# Substitutions in a minibinder against a DUF2203 protein

The target is a DUF2203 domain-containing protein from Myxococcia.

Target sequence: MTRRQYTVAEVENLIPTLEGIFTQILQLRVGLRGIERKLERAGVTIEVDEESEDEMQVASRSSQGPEAPDVRHARAVFRGFYEALSDGLEQIRTLGGEVKDLDMGLVDFPGRRGADDILLCWRLGEKRIEFWHPVDGGFANRRPLDEGISRTPSQMD

Starting binder sequence: MKSKKRRLKRIARSFLDAVQDVIKSSDDKELVEELKKAFKRYSKELKKIEKGDDDDDISDEDLEILENMIKYLIFYLYPYVFLQ

This is the structural model for those sequences.
């Protein structure tokens, strides 16, 4: 079935929102690393098991009977930060974006170039949408916008 | 939309639980006092939103409140978890 398609103007209108979401995602990643370091100094390794129904498991390498209160509380904070990070990614997906690289901050949006389906490409820090790439390409295949790219909703007819 | 509201409520509750746990365990009296204020304020806000979640109305206001709550709870917890 036909997937929602975006014009340059529509994606550009989302850039401030995308920047806010990604800024929070990056903050959360820094916080999560800080919590991991805190737990590692206490002999605890955090593992996130993506195959488990419990998507957030924290494994302890040092069993000391009941968990020390510091470890239990750090796990609770980790869970909150991790869930907020996951929500940030879901927000981008709900906006129609597909995150291609968290470290580079790459987000693609489906768009049109004439009759062809393409991806409008945004990288964190870019103030405008200036590039596209083929659906089977990526950042290395970015091409400047051209006259075939739908720039406003009226051009999507 | 239901899915996002449900997720944000769950996240906010997780953070409030974490704040409560830090309040019980921390010996940083200034941090504890700030966390107690945050807990009282945001527990009240979350309960109000939870009462209204069966109405099927689209409430951008509730989503904004939840997003702001989560942002501020992250802020309050950062000194606890960030390496100093």
């Amino acid at each position: 079935m036909t997937r929602r398609q975006y014009t340059v103007a529509e994606v550009e209108n989302l850039i401030p929102t995308l920047e806010g979401i990604f800024t929070q995602i990056l903050q959360l990643r820094v916080g999560l690393r800080g919590i991991e370091r805190k737990l590692e100094r206490a002999g605890v390794t955090i593992e996130v098991d993506e195959e488990s129904e419990d998507e957030m498991q924290v494994a302890s390498r040092s069993s000391q009977g009941p968990e020390a209160p510091d470890v239990r509380h750090a796990r609770a904070v980790f869970r909150g930060f991790y869930e907020a990070l996951s929500d940030g990614l879901e927000q981008i997906r709900t906006l129609g974006g597909e995150v291609k690289d968290l470290d580079m901050g790459l987000v693609d949006f489906p768009g049109r170039r004439g009759a062809d389906d393409i991806l409008l490409c945004w990288r964190l820090g870019e103030k405008r949408i200036e590039f596209w790439h083929p659906v089977d390409g990526g950042f290395a295949n970015r091409r400047p916008l051209d006259e075939g790219i739908s720039r406003t909703p009226s051009q999507m007819d | 939309m239901k899915s996002k509201k449900r997720r944000l409520k769950r996240i906010a509750r997780s953070f409030l639980d974490a704040v409560q746990d830090v309040i019980k365990s921390s010996d940083d009296k200034e941090l504890v006092e700030e966390l107690k204020k945050a807990f009282k304020r945001y527990s009240k806000e979350l309960k109000k939103i939870e009462k209204g979640d069966d109405d099927d109305d689209i409430s951008d206001e509730d989503l904004e409140i939840l997003e702001n709550m989560i942002k501020y709870l992250i802020f309050y917890l950062y000194p606890y978890v960030f390496l100093q």

All structures and changes in binding described here are predictions from a computational model, not experimental observations.

1. With the starting binder as the template, what does L77I do in helix 3? Prediction: It is expected to destabilize the complex greatly. Binder L77 only grazes target V77 and F81, yet with isoleucine the model cannot place the binder reliably. Branching nearer the backbone may disturb the helix or its packing, but such light contacts do not explain so large an effect.

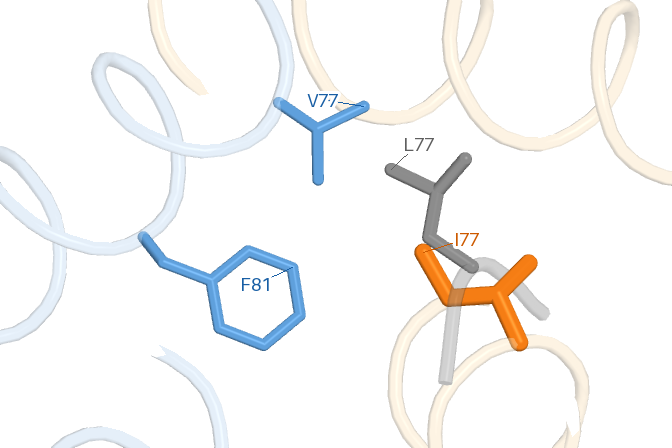
Binder L77I beside target V77 and F81, with the old side chain gray, the new one orange and target residues blue. Each close-up shows one of several predicted models, with close polar atoms joined by dashes; the text follows the consensus of the predictions, so the two can differ.

2. How does V81I, also in binder helix 3, fare? Prediction: The calculation favors it, and it enters the template. Valine packs against target I35 and F81; isoleucine keeps both and also reaches G34 and V77, so its extra carbon probably fills this nonpolar patch better. Nearby, binder I74 gains packing with target Q24, and binder Y80 gains packing with target K38 and a hydrogen bond to the backbone of target A74. Binder Y78 stops packing against target Q27.

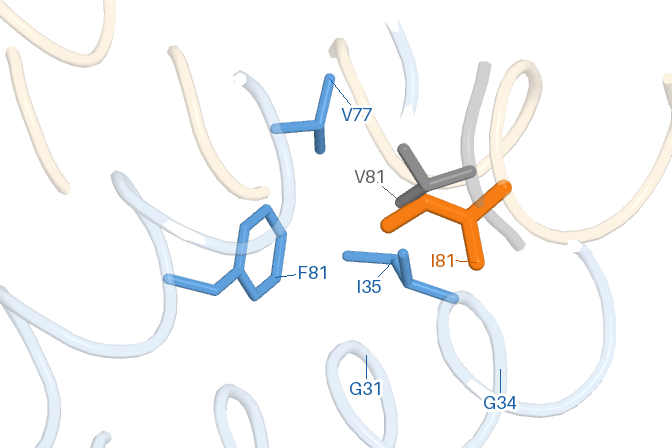
Binder V81I with target G31, G34, I35, V77 and F81.

3. What follows when S25T adds a methyl group in binder helix 1? Prediction: The variant is less likely to bind, by the model, and S25 stays. Serine both rests against target H73 and hydrogen-bonds to it, whereas threonine keeps only the packing. The bond from binder Y80 to the backbone of target A74 also disappears. The methyl may turn the hydroxyl away from its partner.

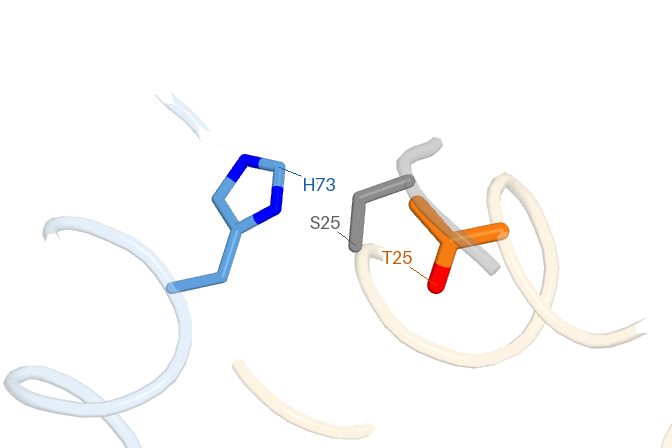
Binder S25T next to target H73.

4. What is the effect of Q84W, in the loop that ends the binder? Prediction: The calculation strongly disfavors it, leaving the template unchanged. Binder Q84 hydrogen-bonds through its backbone to target K38, while the tryptophan variant has no dependable bound arrangement. Tryptophan has the same backbone groups, so the harm is presumably indirect, perhaps from its bulky ring displacing the chain end.

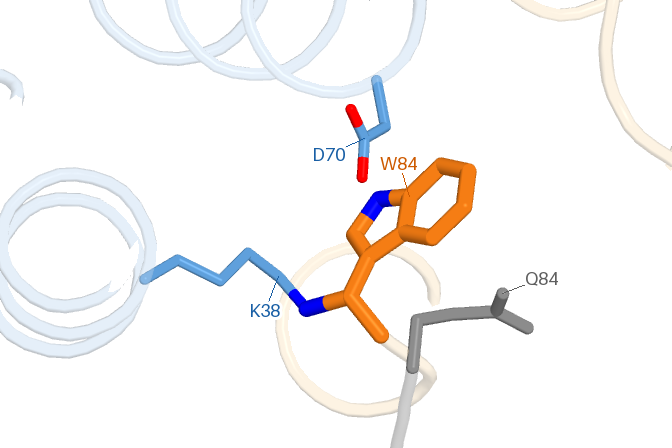
Binder Q84W with target K38 and D70.

5. How does the complex respond to Y78S in binder helix 3? Prediction: A large destabilization is computed, so Y78 is retained. Tyrosine lies against target V30, G31 and F81 and hydrogen-bonds to the backbone of Q27. With serine, the binder's placement becomes uncertain. Serine also has a hydroxyl, but probably lacks the reach for that bond and cannot cover the surface that glycine leaves open.

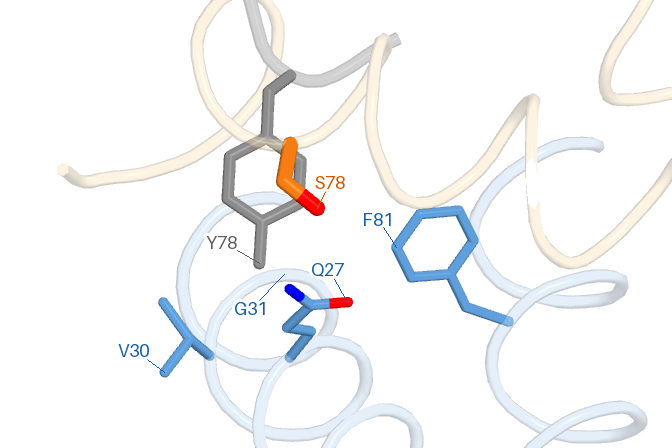
Binder Y78S with target Q27, V30, G31 and F81.

6. What happens when F82L exchanges an aromatic side chain for an aliphatic one near the end of binder helix 3? Prediction: Binding becomes much less likely, by the model, and the template keeps F82. The ring covers target V30, G31 and G34, whereas no trustworthy complex emerges with leucine. These glycines expose a flat stretch of helix, which may suit a broad ring better than a smaller, branched group.

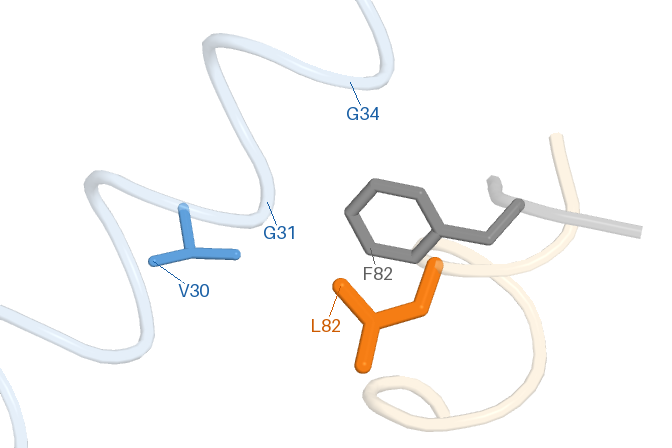
Binder F82L beside target V30, G31 and G34.

7. What does the calculation make of I74Q in binder helix 3? Prediction: It is heavily disfavored and is not carried forward. Isoleucine contacts target Q24, L28 and F81; with glutamine, the model is unsure how the chains meet. The leucine and phenylalanine make this a largely hydrophobic site, where an amide would probably shed water without finding adequate hydrogen bonds in return.

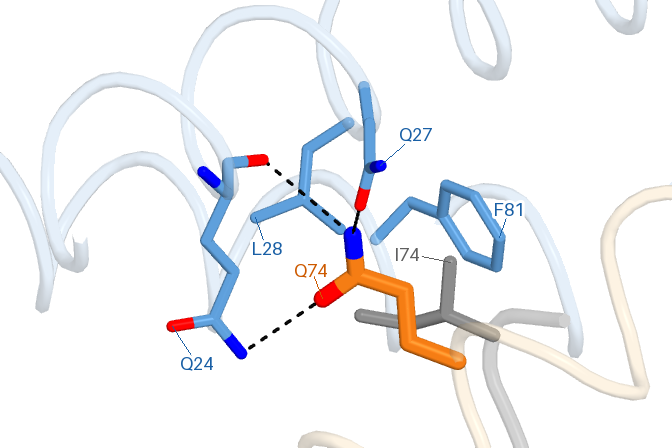
Binder I74Q with target Q24, Q27, L28 and F81.

8. F15Y adds a hydroxyl to a ring in binder helix 1. With what result? Prediction: The substitution is predicted to destabilize the complex severely, and F15 remains. Phenylalanine sits against target G80, F81 and A84, but the tyrosine variant cannot be positioned with confidence. A close fit over glycine and alanine may leave the hydroxyl neither room nor a polar partner.

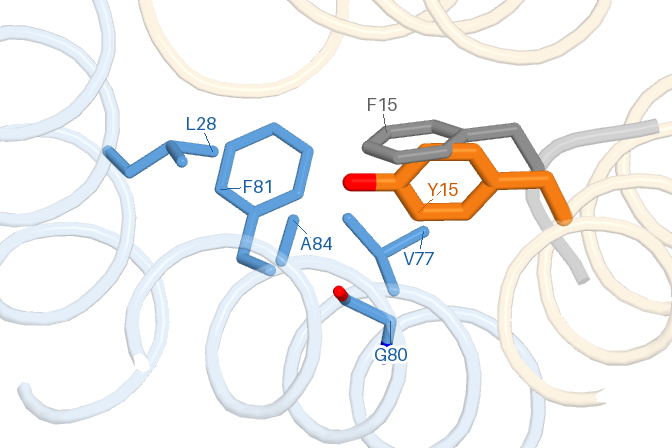
Binder F15Y among target L28, V77, G80, F81 and A84.

9. How does S14I, at the neighboring position in binder helix 1, compare with the template? Prediction: It is predicted to stabilize the complex and joins V81I in the template. Serine's hydrogen bond to target E83 gives way to isoleucine packing against target R79. Arginine's hydrocarbon stem can support a nonpolar neighbor, and isoleucine generally suits a helix better than serine. These benefits may outweigh both the lost bond and the new proximity of binder R10 to the like-charged target R79.

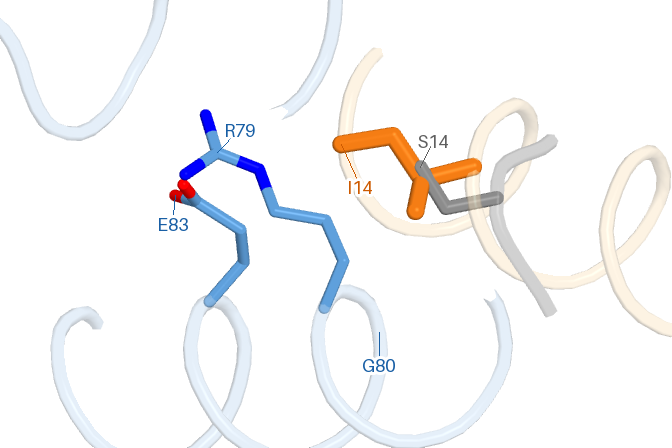
Binder S14I with target R79, G80 and E83.

10. What comes of placing a negative charge in binder helix 1 through S25D? Prediction: The variant is about as likely to bind, by the model, and the template keeps serine. Aspartate preserves both the packing and the hydrogen bond with target H73, although binder L77 loses contact with target F81. Together with S25T, this suggests that keeping the hydrogen bond matters more than which side chain supplies it.

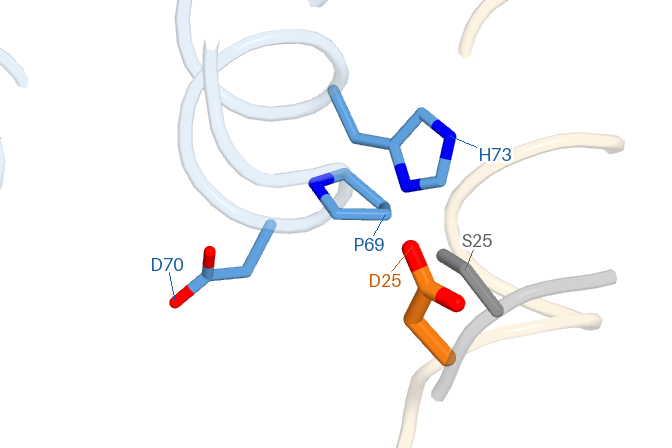
Binder S25D near target P69, D70 and H73.

11. And what of a negative charge further back along binder helix 1, with A18E? Prediction: This substitution is strongly disfavored by the calculation, so alanine stays. Binder A18 fits against target A76 and V77, while glutamate yields no reliable bound structure. The helices probably approach too closely here for a long side chain, and the nonpolar surroundings would offer its charge little compensation.

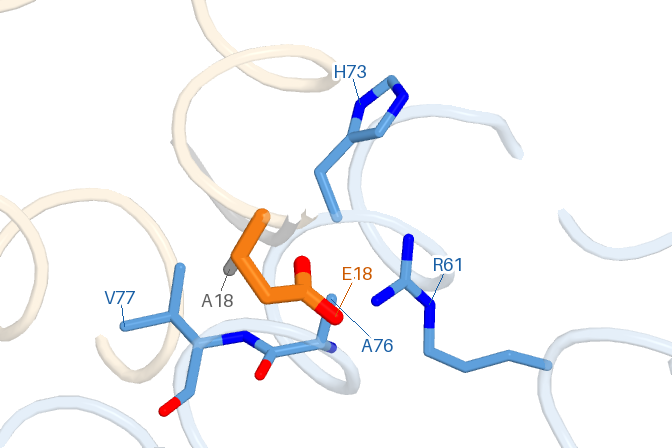
Binder A18E, with the variant laid onto the earlier design's pose, beside target R61, H73, A76 and V77.

12. What changes when I81L moves a side-chain branch in binder helix 3? Prediction: The complex is predicted to be less stable, and I81 is kept. In the current template, isoleucine touches target G31, G34, I35, V77 and F81. Leucine gives up G34 and V77, and binder L77 no longer packs against target F81. Valine also missed target G34 and V77, which suggests that the site responds to shape as well as hydrophobic bulk.

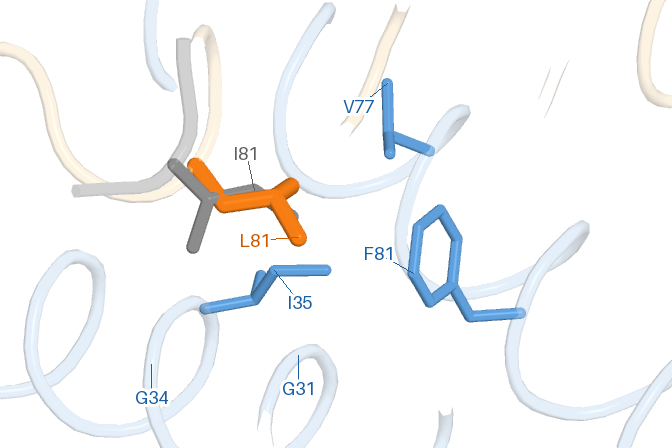
Binder I81L with target G31, G34, I35, V77 and F81.

13. How does I70F, earlier in binder helix 3, affect the design? Prediction: By the model, it is far less likely to bind, and the template stands. Binder I70 only brushes target A84, and with phenylalanine the arrangement of the complex is uncertain. The rigid ring might crowd the interface or the binder's own helices, though the contacts do not establish a cause.

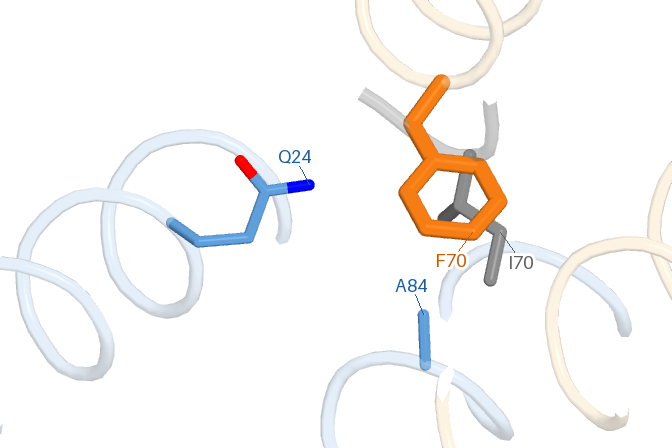
Binder I70F beside target Q24 and A84.

14. What results from removing a side chain in binder helix 1 with D17G? Prediction: Computed stability is essentially unchanged, and the substitution is not adopted. Neither aspartate nor glycine makes a persistent contact with the target. Glycine often weakens a helix, but no such cost is evident here, and the aspartate appears to contribute little to recognition.

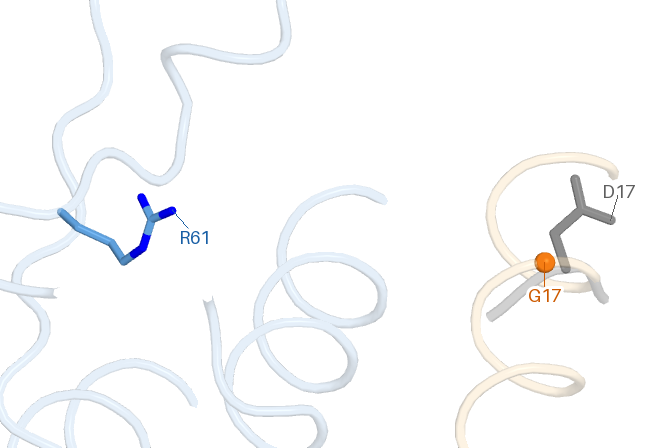
Binder D17G with target R61.

15. How does F82A fare near the end of binder helix 3? Prediction: It is predicted to destabilize the complex sharply, so phenylalanine remains. Where the ring covers target V30, G31 and G34, alanine scarcely reaches V30 and G31. Binder Y78 also loses its packing with target G31 and its bond to the backbone of target Q27, and the backbone of binder Y80 loses its bond to target K38. Read alongside F82L, this suggests that the ring helps seat the whole end of the helix.

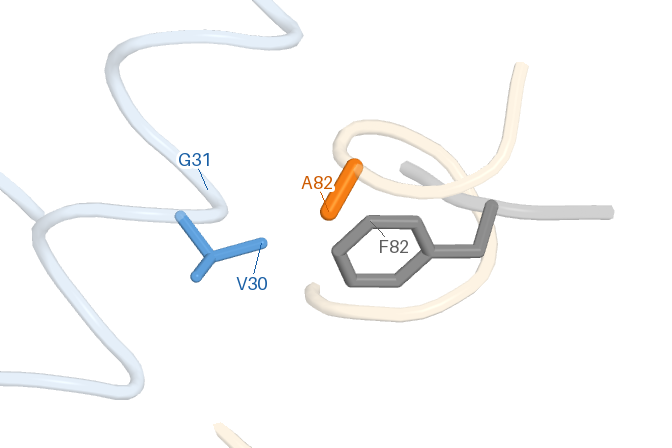
Binder F82A, with the old binder laid onto the new pose, beside target V30 and G31.

16. What does the flexible side chain introduced by I70M do in binder helix 3? Prediction: The calculation disfavors it, and I70 stays. Methionine packs against target A84, which isoleucine only skims, and binder R10 is no longer close to target R79. Both changes look helpful, so the contacts do not explain the outcome. Since phenylalanine also fares poorly, isoleucine may be serving the binder's own fold.

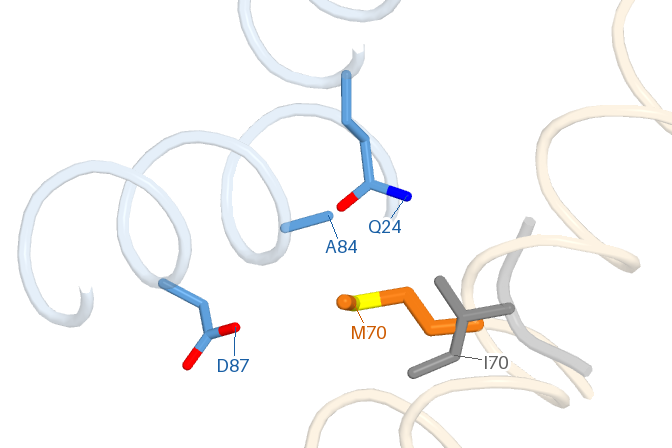
Binder I70M with target Q24, A84 and D87.

17. What is the consequence of I11T in binder helix 1? Prediction: The model makes binding much less likely, and the template retains isoleucine. Binder I11 packs against target E83, A84 and D87. Threonine still contacts E83 and A84 but trades packing with D87 for a hydrogen bond, while binder L77 loses contact with target F81. The new bond probably cannot repay the reduced nonpolar coverage of the alanine and the stems of its acidic neighbors.

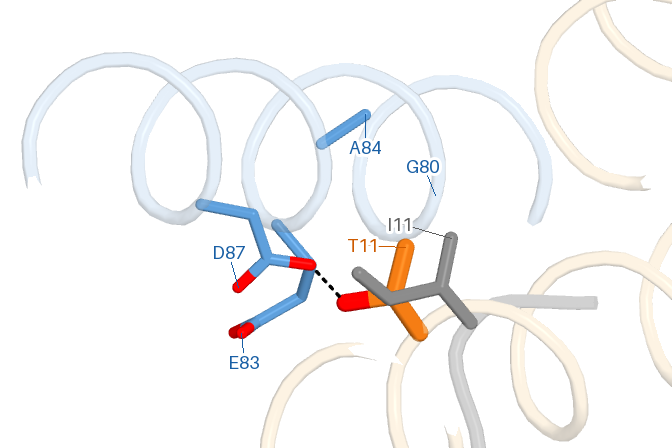
Binder I11T with target G80, E83, A84 and D87.

18. What happens when V22I lengthens a side chain in binder helix 1? Prediction: It is favored by the calculation and becomes part of the template. Valine makes only glancing contact with target V77, whereas isoleucine packs against target H73. Target R72 also gains a salt bridge with binder D21 and a hydrogen bond with binder S25. In exchange, binder A18 and I81 lose packing with target V77, and binder L77 with target F81. The binder may settle a little differently, with the gains outweighing the losses.

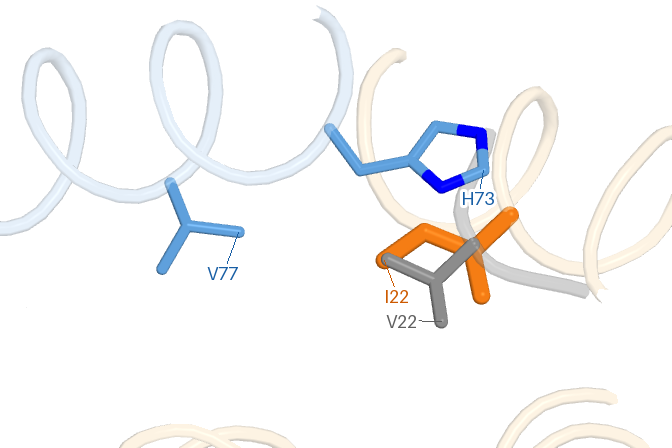
Binder V22I beside target H73 and V77.

The best design overall carries S14I/V22I/V81I and is far more likely to bind than the starting design, by the model, with a confidently predicted interface.

Final binder sequence: MKSKKRRLKRIARIFLDAVQDIIKSSDDKELVEELKKAFKRYSKELKKIEKGDDDDDISDEDLEILENMIKYLIFYLYPYIFLQ

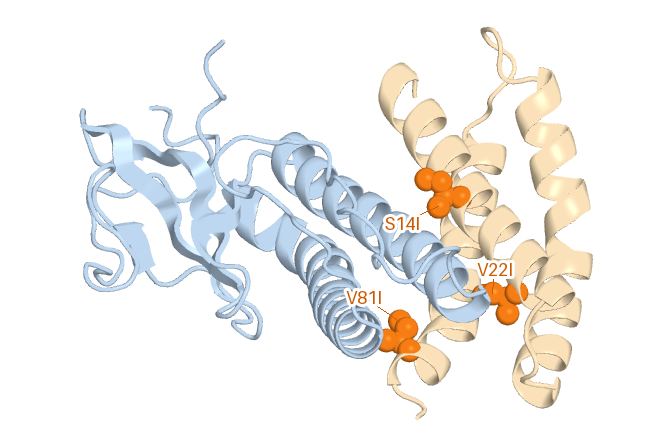
The whole final complex, with the target pale blue, the binder pale orange and the side chains of S14I/V22I/V81I as orange spheres.

Against this target, the predictions favor closely fitted nonpolar side chains on two binder helices. In helix 3, they favor isoleucine at 74 against target L28 and F81, tyrosine at 78 to cover target G31 and F81 and bond to the Q27 backbone, and isoleucine at 81 against target G31, G34, I35 and F81. They also favor keeping binder I70, L77, F82 and Q84, although of these only L77 appears among the final design's steady contacts.

In helix 1, the calculation prefers isoleucine at 11 against target E83, A84 and D87, phenylalanine at 15 over target G80 and F81, and a small alanine at 18 against target A76. Isoleucines at 14 and 22 extend the packing to target R79 and H73, respectively. Polar contacts border this surface: binder R7, R10 and D21 form modelled salt bridges with target D87, E83 and R72, respectively, and the backbone of binder Y80 bonds to target K38, though no trial varies these binder residues. At binder position 25, the predictions favor a hydrogen-bond partner for target H73, with serine and aspartate faring about equally.

The predictions argue against shrinking the binder's rings at 78 and 82, adding polar groups at 11, 15, 18 or 74, and adding bulk at 70 or 84. Even exchanges between leucine and isoleucine are disfavored at 77 and 81, so the exact shape of a side chain appears to matter along with its chemistry.